# Design review: a nanobody against a LAGLIDADG homing endonuclease domain

The target is a homing endonuclease LAGLIDADG domain-containing protein from Dikarya.

Target sequence: MQLPCFNEFKELFYVLNEKIIPDNIYEILTPRSLAFWIMDDGSRQGDGLHISVYAFSNIEKLIFTLENKFNLKCSIHYNRDNQPRIYIFKESMETLRSLVKPYFIKEMLYKLGK

Starting nanobody, numbered sequentially: QVQLQESGGGLVQAGGSLRLSCAASGTISSKNTMGWYRQAPGKEREFVAAIFSGGSTAYADSVKGRFTISRDNAKNTVYLQMNSLKPEDTAVYYCAVRLYSPSGYRIDLYWGQGTQVTVSS

Predicted starting complex, target first:
């Protein structure tokens, strides 16, 4: 089985092994890199989806990108350790599935709510 | 509650320039995004440009290189410098402010009333 290459994902979101949100996220986020991000950091929350974010920098731009480039309604939620997570609302889940499912490996499809 | 007042719209010849301003008043959190959208007759409202709390920007492909967004934090005012205008830039331009609640649970979006920009050939 050939796993999708994730070098694009790593180069987008890591500097010195720390996960970041790059300043040019609006230009460079793709459905493929979003898929790998969800497979790496996504989890079901009710009928929606959380995606963990380990940096506070540029989270506004990331949310803006998800809404305006990919038409995904989302908000910021914080867990009990005060770590931010992006919440993708249930009404956007069908749109999300259409965008990212082509890049998902079979074993991770459960994160999309099939 | 936030009130937004746009100004600077008007009629301009193709190739010309126009500068839009939008003053925001009311309770404005330090974490906010200010931006411009536009709506041409019979079309959906579309994104034009945004400026984020840290000063970085984003632009729609159709305006990149021609439009520049900037802000004056002391006045809570956002500007859109529009150069090399084309007839297809004709639209009502709306100012928008996105406010992030301290908890992060809410993203509040406020809209101005719009200002007409008309670019004649």
């Amino acid at each position: 089985m050939q796993l999708p290459c994730f070098n694009e994902f790593k180069e987008l979101f890591y500097v010195l092994n720390e996960k970041i949100i790059p300043d040019n996220i609006y230009e460079i986020l793709t459905p493929r890199s979003l898929a790998f991000w969800i497979m790496d950091d996504g989890s079901r929350q009710g009928d929606g989806l959380h995606i963990s974010v380990y940096a506070f920098s540029n989270i506004e731009k990331l949310i803006f990108t998800l809404e305006n480039k990919f038409n995904l309604k989302c908000s910021i939620h914080y867990n009990r350790d005060n770590q931010p997570r992006i919440y993708i609302f249930k009404e956007s889940m069908e749109t999300l599935r259409s965008l990212v499912k082509p890049y998902f490996i079979k074993e991770m499809l459960y994160k999309l709510g099939k | 509650q936030v009130q937004l007042q746009e100004s600077g719209g008007g009629l301009v010849q193709a190739g010309g320039s126009l500068r839009l301003s939008c003053a925001a008043s009311g309770t404005i959190s330090s974490k906010n995004t200010m931006g411009w959208y536009r709506q041409a007759p019979g079309k959906e409202r579309e994104f034009v440009a945004a400026i984020f709390s840290g000063g970085s920007t984003a632009y729609a492909d159709s305006v990149k290189g021609r439009f520049t967004i900037s802000r004056d934090n002391a006045k809570n005012t956002v500007y859109l410098q529009m150069n090399s205008l084309k007839p297809e830039d004709t639209a009502v331009y709306y100012c928008a402010v996105r406010l992030y609640s301290p908890s992060g649970y809410r993203i509040d979006l406020y809209w101005g009333q719009g200002t007409q920009v008309t670019v004649s050939s």

All structures and outcomes here are a structural model's predictions, unverified by experiment.

## 1. S56G+Y100K

Assessed against the starting nanobody, which serves as the template until bettered, S56G+Y100K is predicted to perform far worse. In the template, S56 in CDR2 hydrogen-bonds to target K61, and Y100 in CDR3 packs against target E60. Glycine removes the hydroxyl and lysine the ring, and the mutant has no reliable pose.

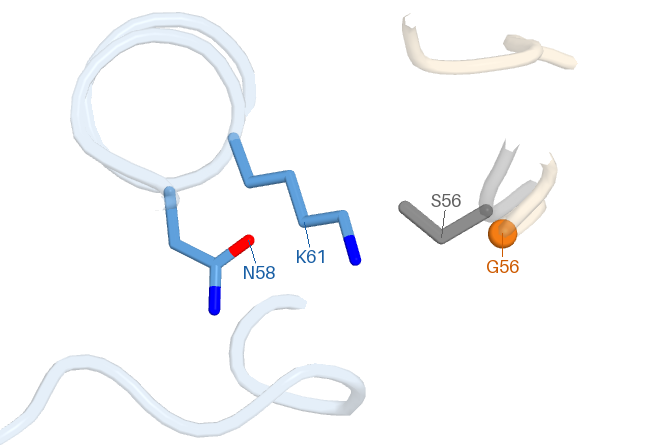
S56G near target N58 and K61, with the old side chain gray, the new one orange and target residues blue. Here and below, any dashes link polar atoms that lie close in one sampled model; a bond that most other predictions lack is treated as absent in the text.

## 2. K31H+R98N

K31H+R98N is a predicted regression, and its placement is uncertain. K31 in CDR1 only grazes target E60, whereas R98 in CDR3 rests on target F64 and forms a salt bridge with E67 on the same helix. Asparagine is short and neutral, making R98N the likelier cause.

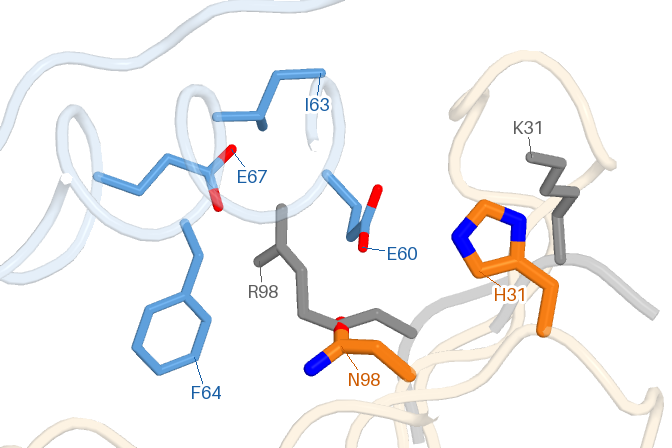
K31H and R98N near target E60, I63, F64 and E67.

## 3. Y100N+G104D

With Y100N+G104D in place, the binder appears to fall far below the template. No dependable pose emerges. Asparagine gives up the ring against target E60, while aspartate may distort CDR3 where the G104 backbone hydrogen-bonds to the target strand at I76.

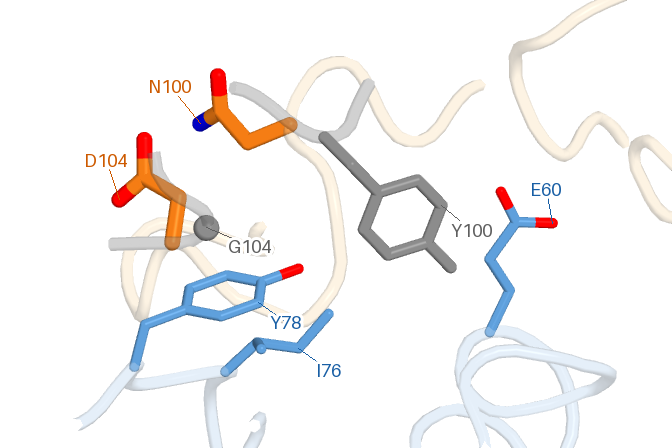
Y100N and G104D, overlaid on the template's pose, near target E60, I76 and Y78.

## 4. R98K+Y105R

R98K+Y105R is likely a major setback. Lysine keeps the charge that pairs with target E67 but lacks arginine's flat guanidinium group, and Y105R removes a CDR3 ring that lies against target H77. The model cannot place this mutant with confidence, and either replacement could be responsible.

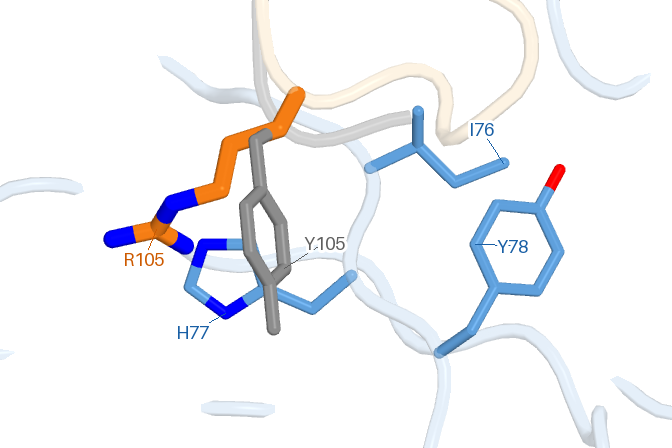
Y105R near target I76, H77 and Y78.

## 5. S53E+R98N

S53E+R98N is predicted to underperform the template by a wide margin, again without a settled pose. S53 in CDR2 hydrogen-bonds to target E60 through both backbone and side chain. Glutamate there would face a like charge, plausibly compounding the loss of the binder's R98 salt bridge.

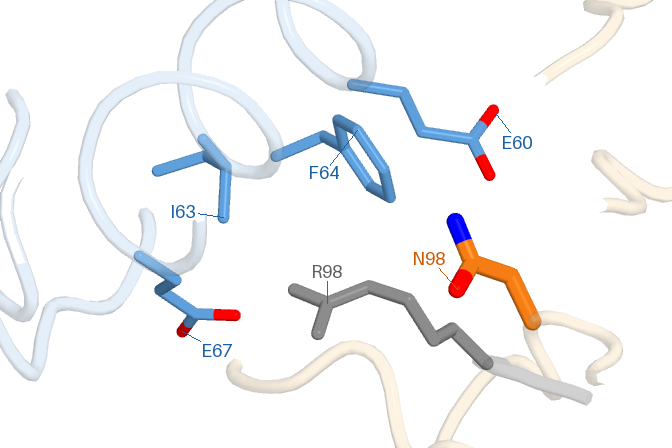
R98N near target E60, I63, F64 and E67.

## 6. S56K+T57P

For S56K+T57P, the prediction is a steep regression with no trustworthy pose. Lysine puts a positive charge where serine hydrogen-bonds to target K61. Binder T57 hardly meets that residue, but proline could reshape the CDR2 backbone.

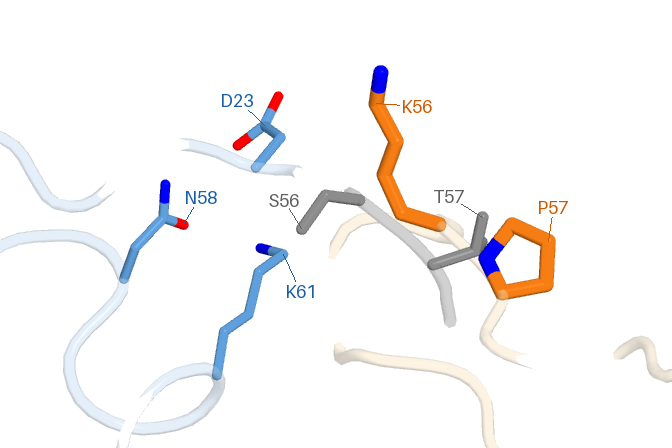
S56K and T57P near target D23, N58 and K61.

## 7. S53N+Y100R

Carrying S53N+Y100R, the binder appears much weaker than the template and cannot be placed reliably. Both original side chains contact target E60. Arginine might seem a natural partner for that acid, but the result suggests that opposite charge does not guarantee a fit.

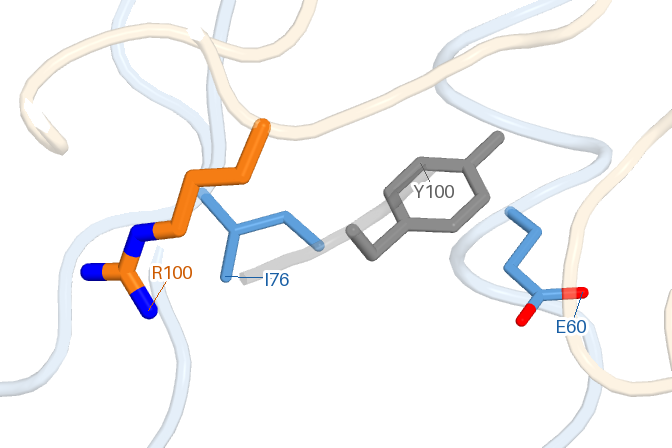
Y100R, overlaid on the template's pose, near target E60 and I76.

## 8. S56V+Y100P

S56V+Y100P is likely a severe setback, and its pose is unresolved. Valine has no hydroxyl to offer target K61, while proline removes the ring against target E60 and constrains CDR3.

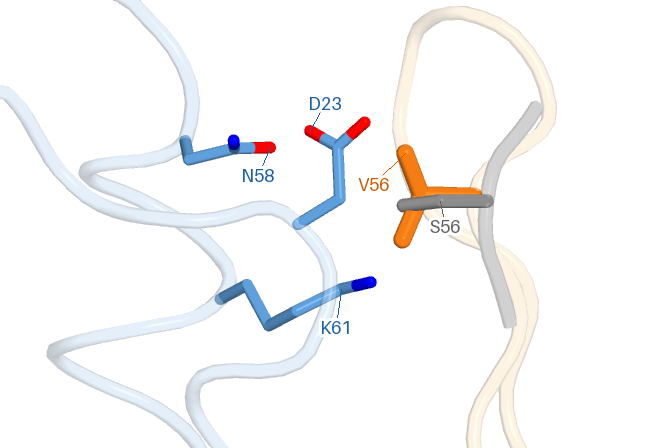
S56V, overlaid on the template's pose, near target D23, N58 and K61.

## 9. S53H+G54D

S53H+G54D is predicted to outperform the template greatly and takes its place. H53 keeps a hydrogen bond to target E60, though serine's backbone bond is gone. Binder position 54, previously without a steady contact, now forms a salt bridge with target K61, despite lying near the like-charged target D23.

Elsewhere, binder K31 gains a salt bridge with target E60, binder F52 stops packing on that residue, and G104 loses its backbone bond to target I76. The added charge pairs plausibly outweigh these losses, but neither replacement is tested alone.

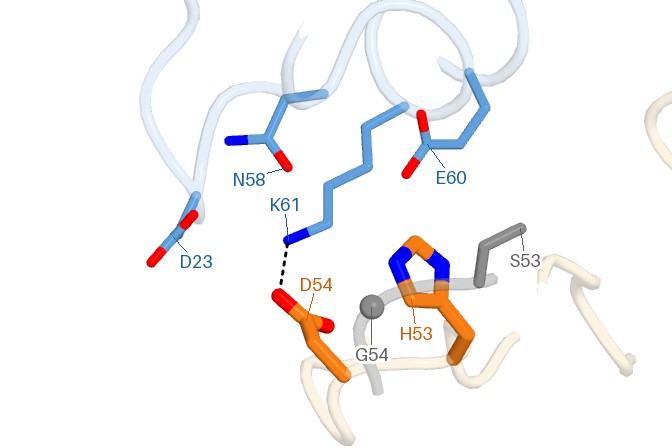
S53H and G54D near target D23, N58, E60 and K61.

## 10. A58T+R98D

A58T+R98D registers as a large predicted regression. Threonine in CDR2 packs on target Y26 just as alanine does. D98, however, reverses the charge and loses both target F64 and E67, which probably explains the drop. Binder R106 picks up the salt bridge and S103 gains a backbone bond to target Y78, apparently without compensating.

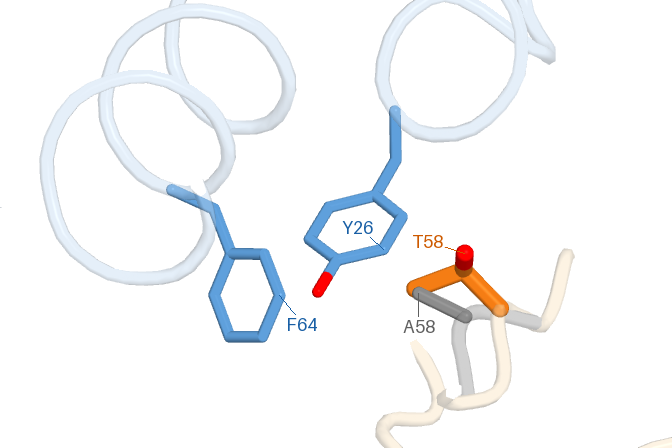
A58T near target Y26 and F64.

## 11. R98L+Y105W

With R98L+Y105W, the binder appears to trail the template badly. Leucine keeps the packing on target F64 but cannot pair with target E67. Binder Y105 lies against target Y78 in this template, whereas the bulkier tryptophan only brushes target S75 and I76. The binder's K31 and H53 also lose their bonds to target E60.

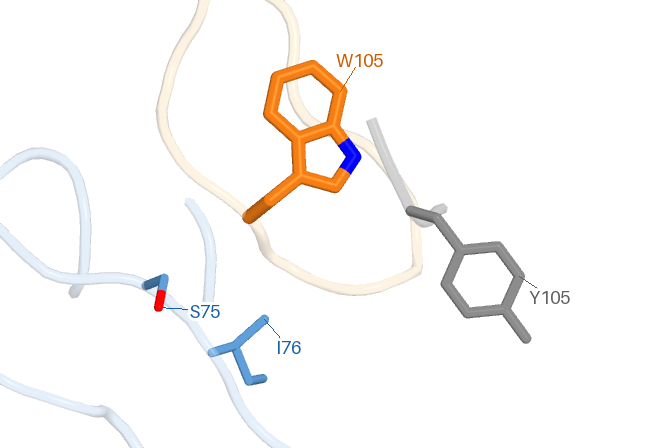
Y105W near target S75 and I76, with the template overlaid on the mutant's pose.

## 12. S56T+G104Y

S56T+G104Y is likely an improvement and becomes the template. Threonine retains a hydroxyl and the hydrogen bond to target K61. Where glycine scarcely reaches the target, Y104 packs against target F56, I59, E60 and I76 and hydrogen-bonds to E60.

Binder S103 gains a backbone bond to target Y78, while K31 loses its salt bridge. Covering this largely hydrophobic patch is the probable benefit, although threonine may contribute.

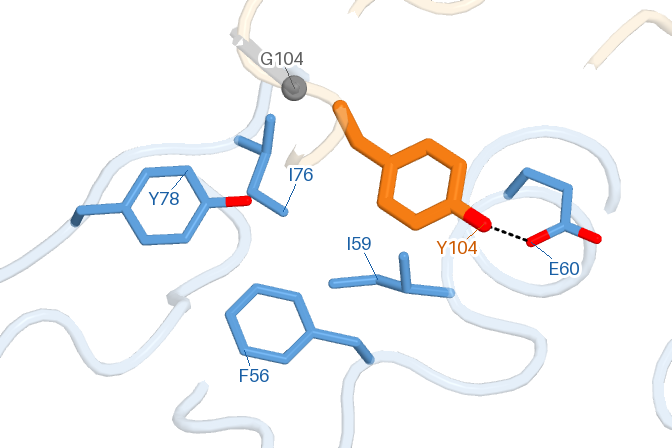
G104Y near target F56, I59, E60, I76 and Y78.

## 13. R98Q+Y104F

R98Q+Y104F is predicted to fall well short of the template. Neutral glutamine loses the salt bridge to target E67 and only skims target E60 and F64. F104 gives up tyrosine's packing and hydrogen bond, making a backbone bond to target Y78 instead.

CDR3 appears to shift: S103 loses its bond to target Y78, Y105 bonds to and packs on that residue, and Y100 reaches target I59.

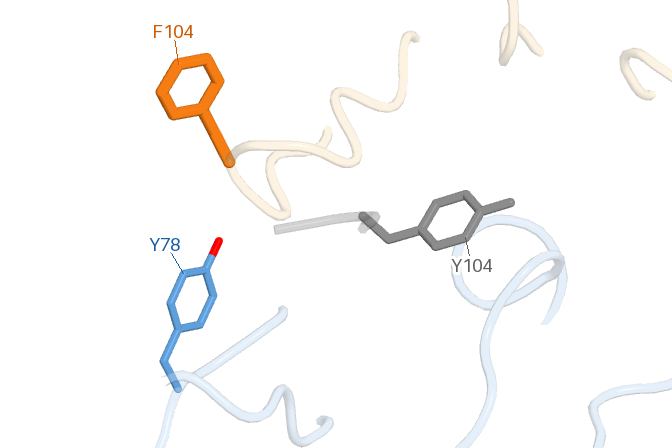
Y104F near target Y78, with the template overlaid on the mutant's pose.

## 14. S103G+Y104F

S103G+Y104F brings essentially no predicted change, so the template stays. Glycine keeps the backbone bond to target Y78 but loses serine's packing there, which binder Y105 now supplies. F104 retains only the packing on target E60.

The tyrosine hydroxyl therefore seems dispensable in this setting, which points to R98Q as the main problem in the previous mutant.

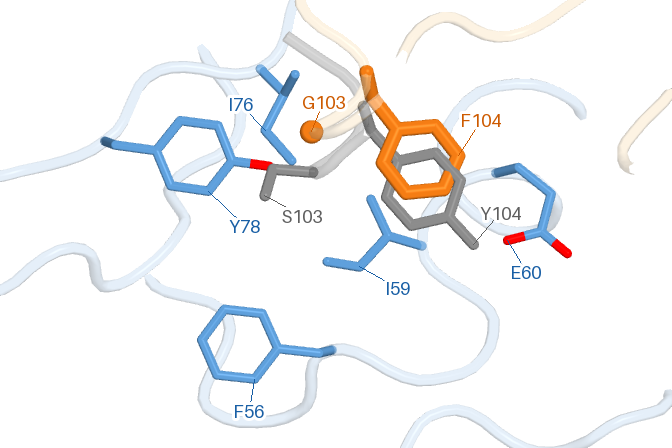
S103G and Y104F near target F56, I59, E60, I76 and Y78.

## 15. S103N+Y105I

With S103N+Y105I in place, the binder appears to outbind the template, and both replacements are carried forward. N103 preserves the backbone bond and packing with target Y78. Y105 makes only glancing contact with target I76, whereas the smaller, branched isoleucine packs on target Y78.

Binder T56 also gains packing on target D23. A closer fit around the target's aromatic ring may explain the gain, though the two replacements are not separated.

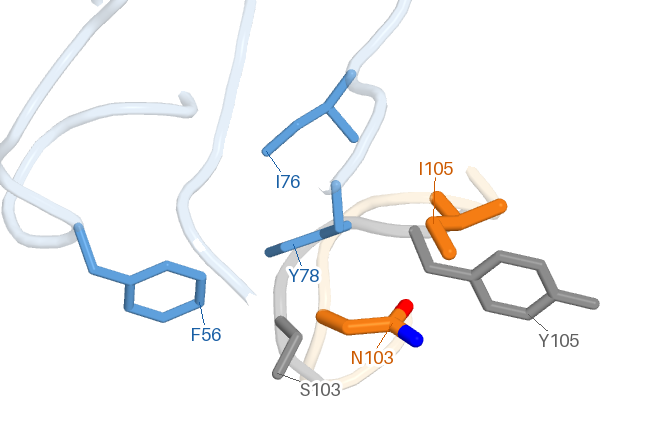
S103N and Y105I near target F56, I76 and Y78.

## 16. A58M+Y100W

A58M+Y100W is likely a wash and is not kept. Methionine extends alanine's contact with target Y26 to K61 and F64, and tryptophan keeps target E60 while adding I63. Binder F52 also regains packing on target E60.

However, binder T56 trades its hydrogen bond to target K61 for packing, and Y104 loses target F56. The gains and losses may cancel.

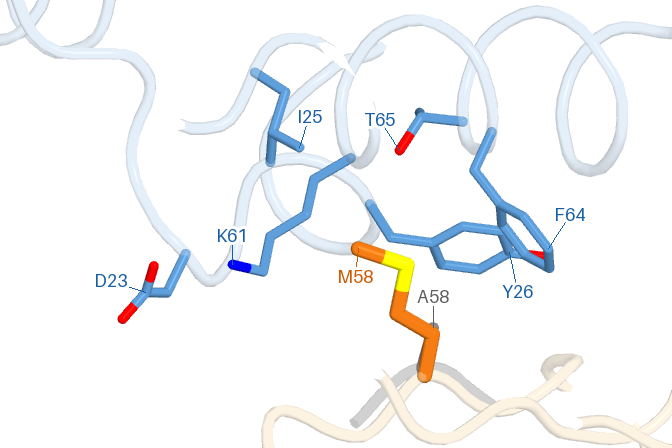
A58M near target D23, I25, Y26, K61, F64 and T65.

## 17. F52D+N103Y

F52D+N103Y is predicted to perform far below the template, with no credible pose. F52 in CDR2 packs against target K61 and F64, and aspartate substitutes a small charged group for that hydrophobic ring. Tyrosine at binder position 103 may also crowd the backbone bond to target Y78.

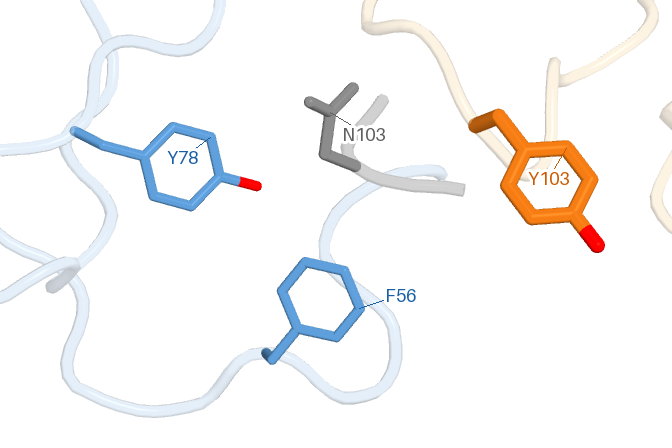
N103Y, overlaid on the template's pose, near target F56 and Y78.

## 18. F52S+T56N

F52S+T56N is a sharp predicted regression, and the model settles on no pose. Serine removes the same ring from target K61 and F64, this time without adding charge. Asparagine may also disturb threonine's packing on target D23 and its hydrogen bond to target K61.

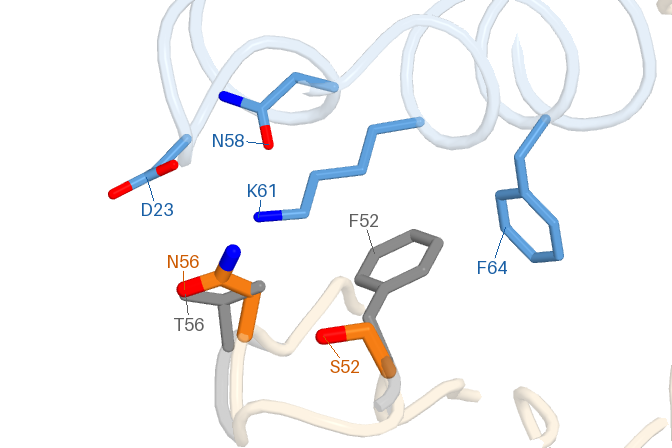
F52S and T56N, overlaid on the template's pose, near target D23, N58, K61 and F64.

## The best design

Mutant 15 is the best overall, carrying S53H+G54D+S56T+S103N+G104Y+Y105I. It has a confidently modelled interface and is predicted to bind far better than the starting nanobody.

Final sequence: QVQLQESGGGLVQAGGSLRLSCAASGTISSKNTMGWYRQAPGKEREFVAAIFHDGTTAYADSVKGRFTISRDNAKNTVYLQMNSLKPEDTAVYYCAVRLYSPNYIRIDLYWGQGTQVTVSS

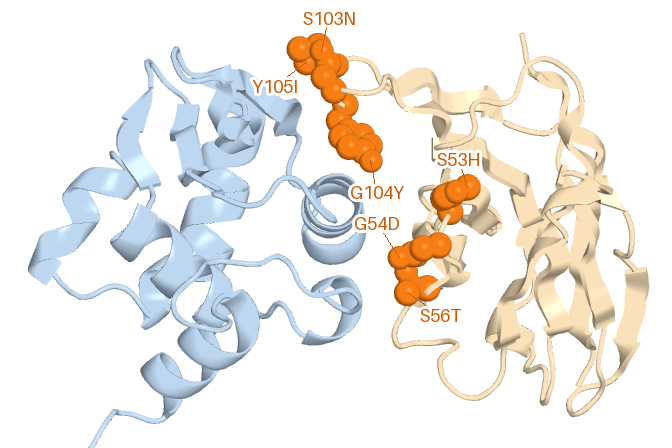
The final complex, with the target pale blue, the binder pale orange and side chains that differ from the start as orange spheres.

## What this target wants

The predictions favor a largely hydrophobic surface around target F64, supplied by binder T33, F47, A50, F52 and R98. Binder F47 and A58 also cover target Y26, and framework Y37 hydrogen-bonds to target N68. They favor keeping arginine at binder position 98, where it combines packing with a salt bridge to target E67. Every mutant that replaces it fares worse, although each carries a second replacement.

Near target K61, the favored CDR2 has an acid at position 54 and a small hydroxyl side chain at 56. H53 arrives with that acid but holds no steady contact in the final model. In CDR3, the predictions favor an aromatic at 100 against target E60, an aromatic at 104 facing the patch formed by target F56, I59 and E60, a backbone bond from 103 to target Y78, and isoleucine at 105 against the same ring.

On the evidence of these paired replacements, the predictions disfavor small polar residues at binder position 52, an acid at 53, loss of the ring at 100, and arginine or tryptophan at 105. Extra bulk at 58 and 100 together adds contacts without a predicted gain.